The target is uL23, a protein of the large ribosomal subunit, here from an unclassified archaeon. The site spans helices, strands and loops, and the binder is a nanobody (VHH).

Target sequence: MKNYDVLINPLTTEKSVRLMETENKLTFIVAKNASKKMIKDAAETLFSLKVKKVNTHNNLGKKIAVVTLHPDFNAMDVATKLGII

Starting nanobody: QVQLVESGGGLVQPGGRLRLSCAASGFKGMPLIMQWYRQSPGTERELVAAIVMLNGKTDYGDSVKGRFTISRDNAKTTVYLEMNSLKPEDTATYYCSAKIFSTEYWGRGTQVTVSS

The two are predicted to dock like this:
């Protein structure tokens, strides 16, 4: 599975934006078979940043990844650069 | 609106060189990946080269490794394909694509013909 097939779409709900602002986290819908390591590697490669940790859960039949960025990177700045917000 | 515009195609002799350009406009932010594909009549589209826009990592199709080079200019949101040592087998329509998450955009293509 190539890096660009792992991260399907960003989430921009009020909760997701709050996580960006207060907890330095980005939230994505990811491929159902994506591991935490695959998600970390994809984010680090595609966004040119460092990931502190990845948490995953299922919601409404979709796999959701909450990606915590290393403190040297700012989730709001990354989101702006990628056109997420 | 999102637009990808390829240029630089043409007719060239075997052993020659060409440089293709793909200018992207209308994106809200930087595309994650930009790619070159090619297609000859009666064949499926073939990946030629890809570049991760934010870190510059590249990938190439086996048939073009060592002859083609992809590069980027992030200030212009433009990618280039330097094509050296061209062969008749490289004759194809070359397409630029840009990928942002699950959405992929395509240009209209530029023709490259390698012939004596």
């Amino acid at each position: 599975m190539k890096n660009y097939d792992v991260l399907i779409n960003p989430l921009t709900t009020e909760k997701s934006v709050r996580l960006m602002e207060t907890e330095n986290k980005l939230t994505f819908i990811v491929a159902k078979n994506a591991s935490k390591k695959m998600i970390k590697d994809a984010a680090e490669t595609l966004f040119s940043l460092k990931v502190k940790k990845v948490n995953t859960h299922n919601n409404l039949g979709k796999k959701i990844a909450v990606v915590t960025l290393h403190p040297d990177f700012n989730a709001m700045d990354v989101a702006t650069k990628l056109g997420i917000i | 609106q999102v637009q990808l515009v390829e240029s630089g195609g043409g007719l060239v002799q075997p052993g020659g060189r060409l440089r293709l350009s793909c200018a992207a406009s209308g994106f809200k932010g930087m595309p994650l990946i930009m790619q070159w594909y090619r297609q000859s009549p009666g064949t499926e589209r073939e990946l030629v080269a890809a570049i991760v826009m934010l870190n510059g990592k590249t990938d190439y199709g086996d048939s073009v490794k060592g002859r083609f080079t992809i590069s980027r200019d992030n200030a212009k949101t433009t990618v280039y394909l330097e094509m050296n040592s061209l062969k008749p087998e490289d004759t194809a329509t070359y397409y630029c694509s840009a990928k942002i998450f699950s959405t992929e955009y395509w240009g209209r293509g530029t023709q490259v013909t390698v012939s004596s």

On the target, the site comprises Y4, D5, T45, L46, F47, K81 and L82 in helices, I8, N9, P10 and F28 in strands, and L7, S48, G83 and I84 in loops. Numbering is sequential along each chain and follows no antibody scheme. All structures and binding effects here are computed, not measured, and may be mistaken. Each mutant is made from the best design so far and compared with it. Mutations are always in the nanobody, and the residues they contact are the target's.

The first mutant combines M to P at position 30 (CDR1), L to A at 54 (CDR2) and K to R at 99 (CDR3). Predicted binding is weaker. Proline loses the backbone hydrogen bond to target K81, and alanine only grazes F47, where leucine packs. These losses may outweigh arginine's added hydrogen bond to the Y4 backbone.

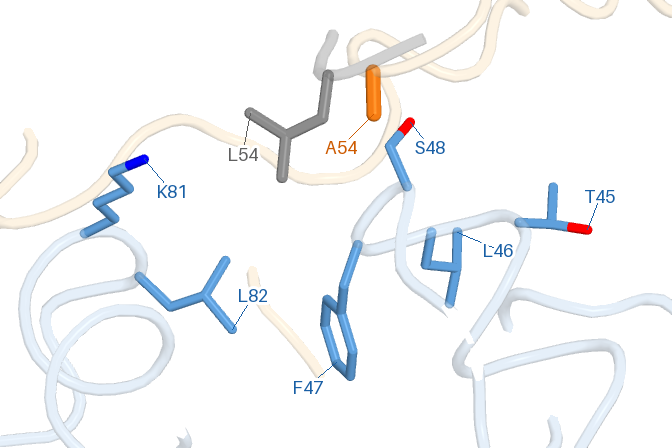
L to A at position 54 near target L46, F47 and S48, with the old side chain gray, the new one orange and the target's residues blue. Throughout, dashed lines are the polar contacts of just the one model drawn; the discussion ignores those that don't recur across predictions.

With I to L at position 33 and S to Y at 102, the predicted effect is negative. Leucine keeps target Y4 but loses L46, while tyrosine keeps the contacts with I8 but gives up serine's hydrogen bond to N9. A new bond from binder K99 to the Y4 backbone apparently does not compensate.

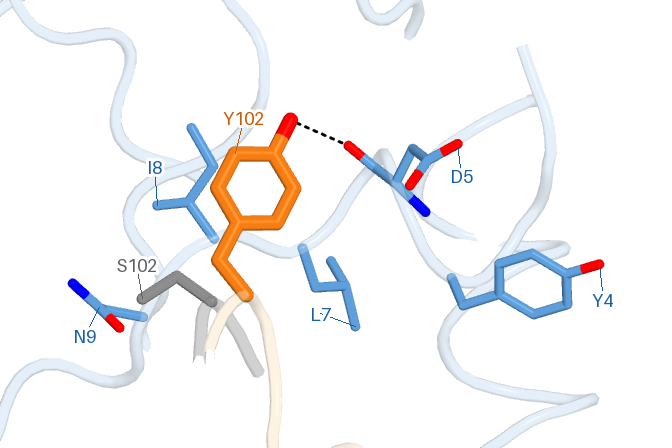
S to Y at position 102, with target D5, I8 and N9.

Pairing K to T at position 28 with K to R at 99 is predicted to diminish binding. The shorter threonine hardly reaches target G83, which lysine lies against. Arginine preserves both the packing on Y4 and the salt bridge with D5, so the contacts reveal little about the cost.

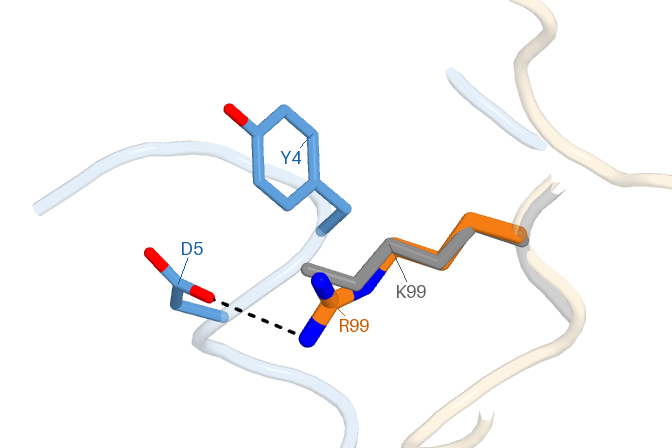
K to R at position 99, beside target Y4 and D5.

The next mutant has L to F at position 32, I to H at 33, N to F at 55 and F to I at 101. Predicted affinity decreases sharply, and no reliable complex emerges. The original residues cover much of the site: L32 meets target F47, I33 meets Y4 and L46, N55 bonds to the T45 backbone, and F101 nestles among L7, I8, N9, P10, F28, F47 and I84. No single mutation can be blamed.

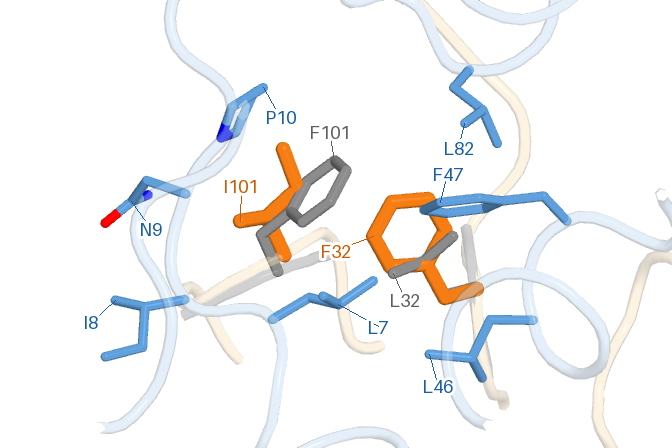
F to I at position 101 and L to F at 32, laid onto the earlier pose near target I8, P10 and F47.

For K to T at position 28, M to L at 30 and K to R at 99, predicted binding is weaker. Leucine retains the backbone bond to target K81, and arginine adds one to the Y4 backbone, while threonine again loosens the contact with G83. As in the third mutant, the contacts leave the decline largely unexplained.

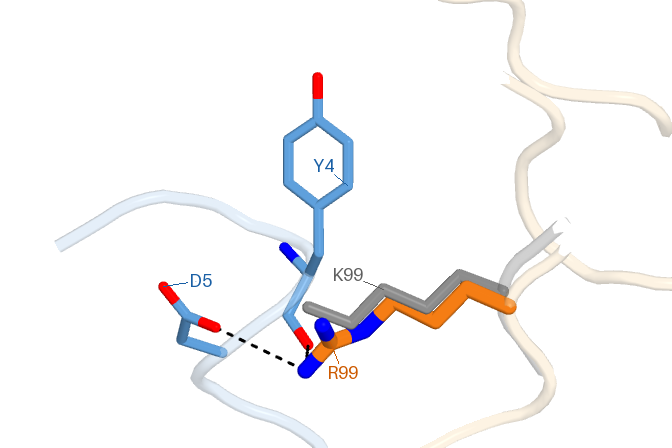
K to R at position 99, with target Y4 and D5.

Combining I to Q at position 33, L to N at 54, N to K at 55 and S to R at 102 has a strongly negative predicted effect. The nanobody's placement becomes uncertain. Polar amides replace the hydrocarbon side chains that cover target Y4, L46 and F47, a plausible mismatch, and long cations replace the small residues that bond to T45 and N9.

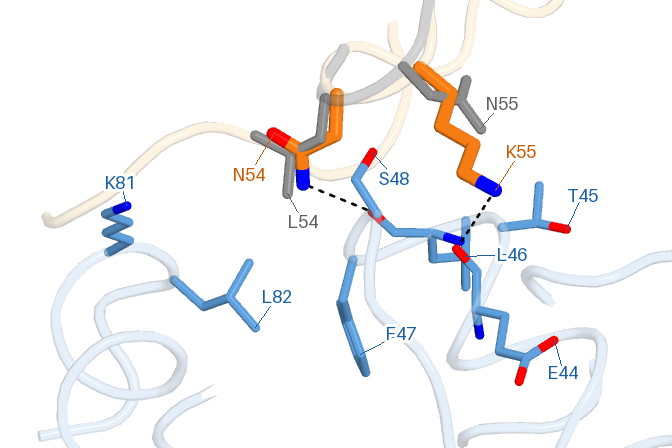
L to N at position 54 and N to K at 55, near target T45, F47 and S48.

Together, L to F at position 32 and F to I at 101 are predicted to diminish binding greatly, leaving no dependable pose. This pair from the fourth mutant is thus disruptive enough by itself. Both original residues touch target F47, and moving the aromatic ring from one position to the other probably spoils their fit.

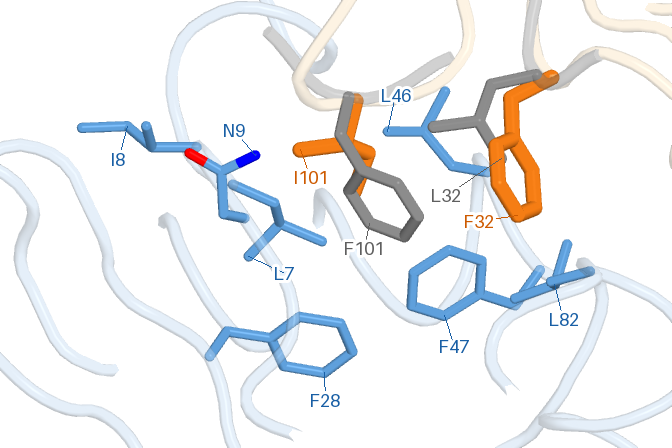
F to I at position 101 and L to F at 32, overlaid on the earlier pose with target I8, F28 and F47.

With N to V at position 55, F to L at 101 and S to D at 102, predicted binding is much weaker. The model settles on no clear arrangement. Leucine lacks the broad ring that lies between target P10, F28 and F47, valine has no side-chain hydrogen bond to offer T45, and aspartate puts a charge beside I8.

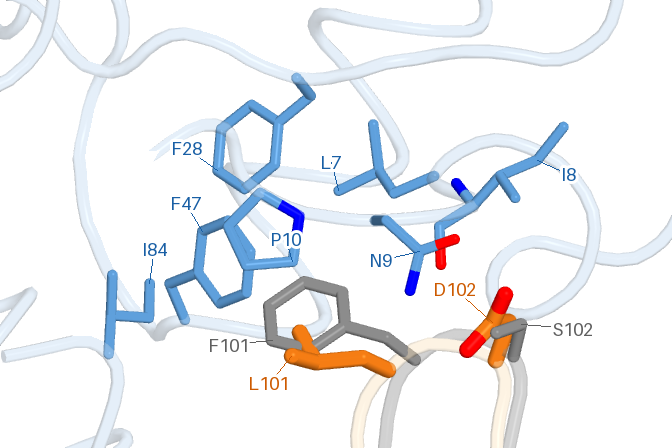
F to L at position 101 and S to D at 102, placed on the earlier pose near target I8, N9 and F28.

Another mutant carries K to T at position 28, G to L at 29, M to Q at 30 and L to M at 54. Predicted affinity increases, and it becomes the best design so far. Where glycine has no side chain to offer, leucine packs on target P10 and I84. Glutamine rests on L82, and its backbone bond goes to L82 instead of K81. Flexible methionine keeps F47 and also reaches K81 and L82. Threonine makes little contact, while binder F101 gives up I84 and S102 gains a bond to the I8 backbone. Wider nonpolar coverage likely helps, though no mutation is isolated.

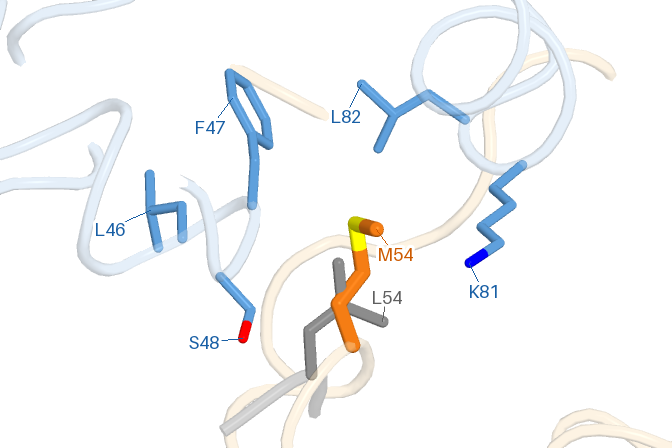
L to M at position 54, with target F47, K81 and L82.

On this new background, K to G at position 99 with F to I at 101 has a large negative predicted effect. No trustworthy pose remains. Glycine cannot cover target Y4, and isolouecine's compact branch probably fills less of the space between L7, P10, F28 and F47 than a ring does.

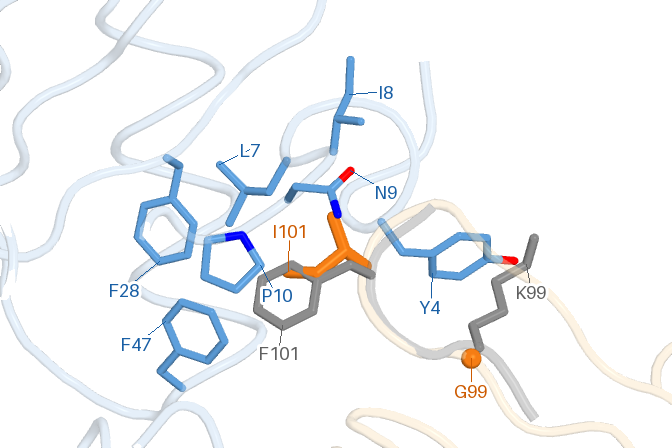
F to I at position 101 and K to G at 99, near target Y4, I8 and F47.

Predicted affinity after L to V at position 29, M to F at 54, F to L at 101 and S to Y at 102 is far lower, and the binding mode is unresolved. The side chains facing target P10 both shrink, while those against L82 and I8 become bulky rings. Gaps and crowding could both contribute.

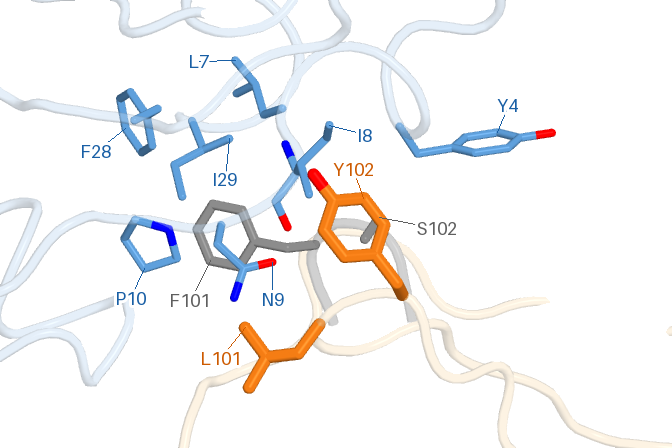
S to Y at position 102 and F to L at 101, laid onto the earlier pose with target I8, N9 and P10.

The combination of T to R at position 28, L to F at 32 and K to R at 99 is predicted to diminish binding severely. The complex is ill-defined even though binder F101 is intact. Arginine at 99 holds a pose in other mutants, so suspicion falls on the larger ring against target F47 or the new charge near G83.

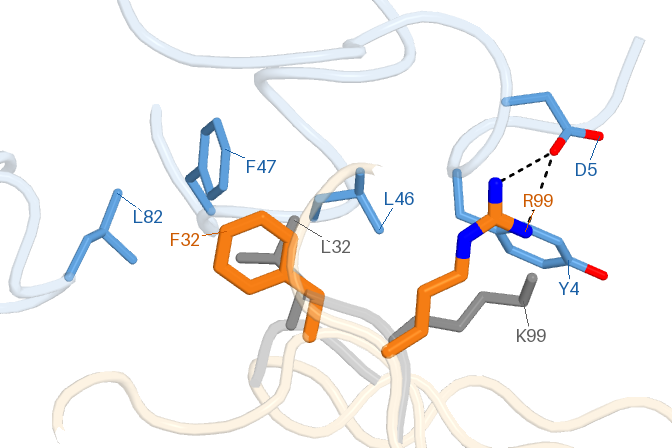
L to F at position 32 and K to R at 99, near target Y4, D5 and F47.

For M to Q at position 54 with F to I at 101, predicted binding is far weaker, again without a credible pose. Glutamine is about as long as methionine but brings a polar tip to target F47 and L82. The loss of the ring at 101 is a likely contributor too.

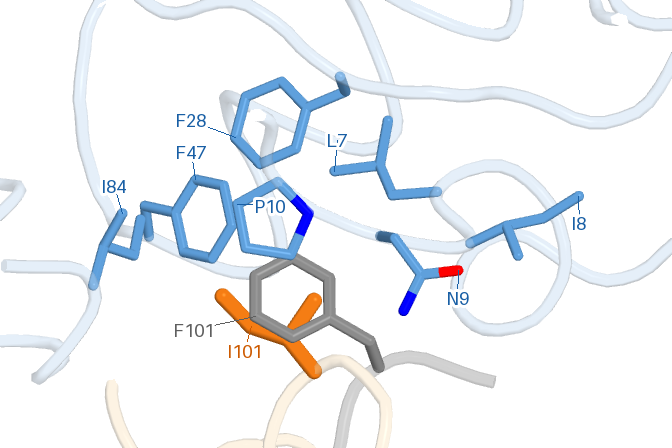
F to I at position 101, among target I8, P10, F28 and F47.

In CDR3, K to R at position 99, S to V at 102 and T to R at 103 are predicted to boost binding, and all three are carried forward. Arginine at 99 keeps the packing on target Y4. Valine trades serine's hydrogen bonds with I8 for packing on both D5 and I8. Arginine at 103 reaches N9 with a hydrogen bond, where threonine has no lasting contact. The new contacts at 102 and 103 seem the likelier source of the gain.

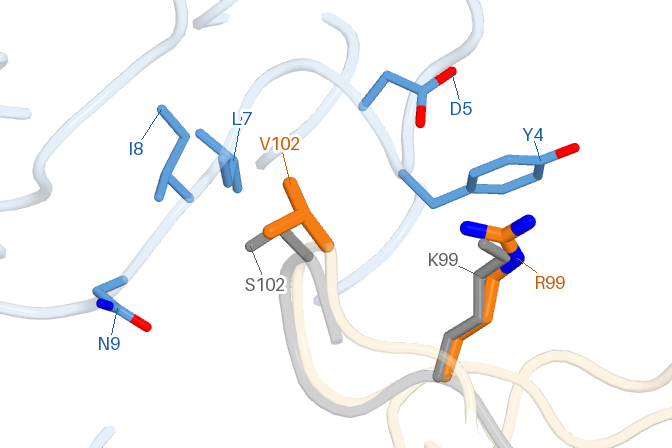
S to V at position 102 and K to R at 99, with target Y4, D5 and I8.

With L to H at position 29 and R to Q at 103, predicted affinity decreases steeply. The more polar histidine leaves target P10 and I84 for G83, and glutamine loses the bond to N9. Binder V102 also loses D5, although N55 gains a bond to S48. Contacts added by both earlier gains are undone, which may explain the size of the drop.

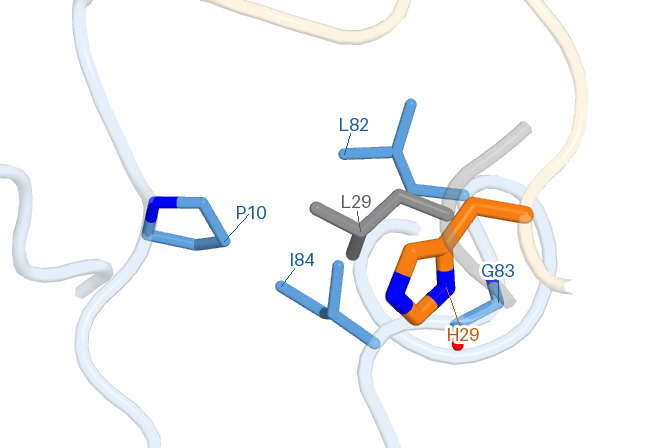
L to H at position 29, near target P10, G83 and I84.

A mutant with T to A at position 28, L to M at 29, L to D at 32 and F to N at 101 has a strongly negative predicted effect. It finds no convincing pose. A charge and an amide replace nonpolar partners of target F47, and burying such groups is generally costly.

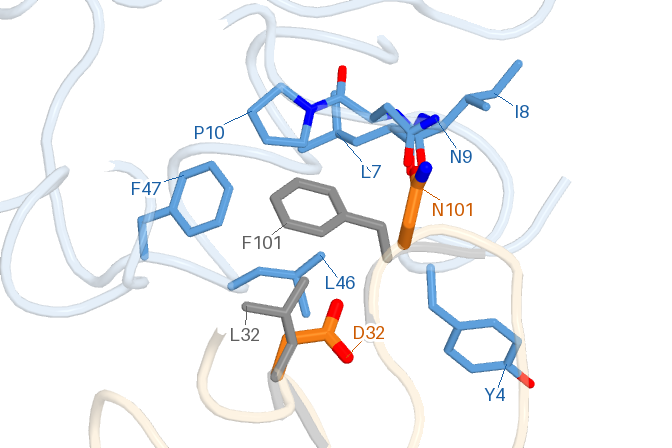
F to N at position 101 and L to D at 32, set on the earlier pose near target I8, P10 and F47.

Given T to L at position 28 and R to V at 99, predicted binding is much weaker. Leucine only brushes target G83 and valine still packs on Y4, so the contacts do not account for it. Losing the positive charge near D5 is one possibility.

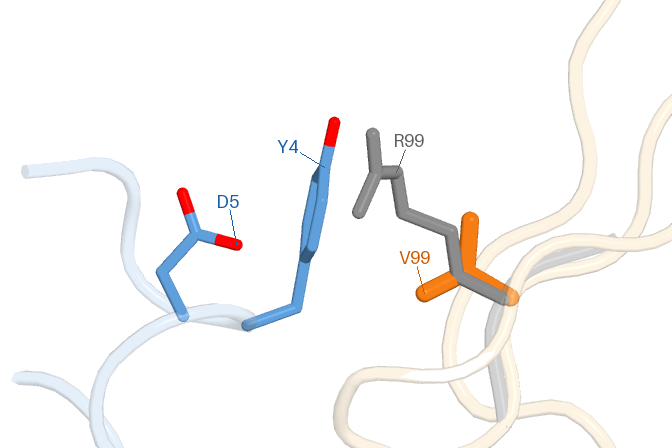
R to V at position 99, beside target Y4 and D5.

Introducing L to F at position 29 and V to L at 102 is predicted to diminish binding markedly. Phenylalanine still meets target P10 and I84, while leucine keeps I8 but loses D5. So small a change in contacts hardly explains the result, though the larger side chains may fit less well.

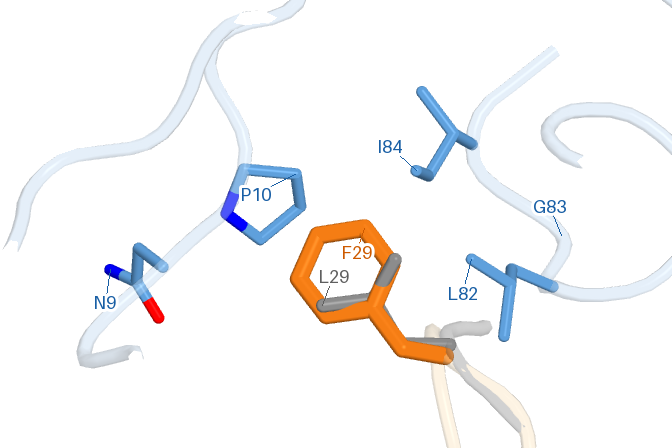
L to F at position 29, with target P10, L82 and I84.

For N to G at position 55 with E to Q at 104, the predicted effect is positive, and both mutations are kept. Glycine gives up the hydrogen bond to the target's T45 backbone and merely skims S48, and neither residue at 104 has a steady contact. The contacts do not explain the gain. Glycine might relax the CDR2 turn, or removing a negative charge might help.

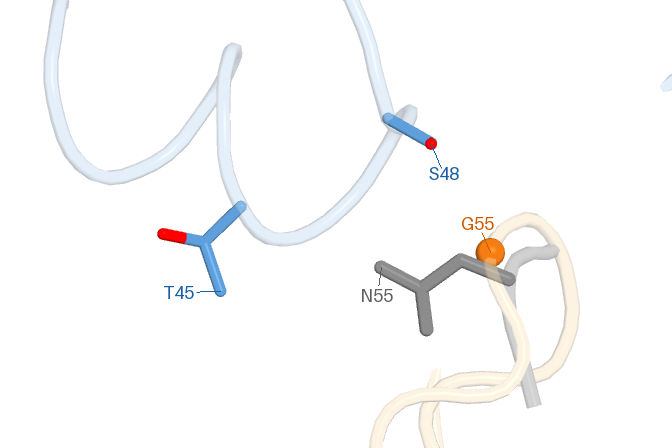
N to G at position 55, near target T45 and S48.

This last mutant is the best design overall, with a confidently modelled interface and far stronger predicted binding than the start.

Final nanobody: QVQLVESGGGLVQPGGRLRLSCAASGFTLQPLIMQWYRQSPGTERELVAAIVMMGGKTDYGDSVKGRFTISRDNAKTTVYLEMNSLKPEDTATYYCSARIFVRQYWGRGTQVTVSS

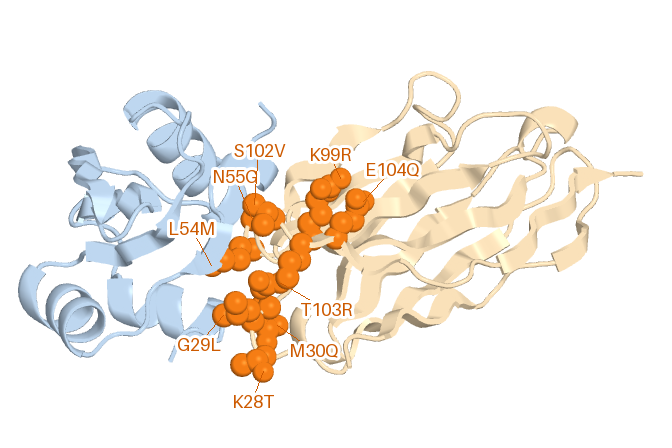
The final complex, with the target pale blue, the nanobody pale orange and the side chains that differ from the start as orange spheres.

Against this target, the predictions favor broad, closely fitted nonpolar contact. Binder F101 lies at the center, against target L7, I8, N9, P10, F28 and F47. Every mutant that replaces it or binder L32 loses its pose, although neither is ever changed alone. Around the ring, binder L32, I33, V52 and M54 cover the target's L46 and F47, with I33 extending to Y4 and M54 to K81 and L82. Leucine at 29 covers P10 and I84, and glutamine at 30 packs on L82 and bonds to its backbone.

In CDR3, the predictions favor a long cation at 99 against target Y4 and a compact valine at 102 against D5 and I8. Arginine at 103 can reach N9, though that bond is not among the final design's steady contacts. Glycine at 55 and glutamine at 104 are favored as a pair. The changes to avoid, judging from combined mutations, are smaller or polar residues at 101, rings at 29, 32 and 102, and polar or charged groups at 32, 33 and 54, which face the target's nonpolar patch.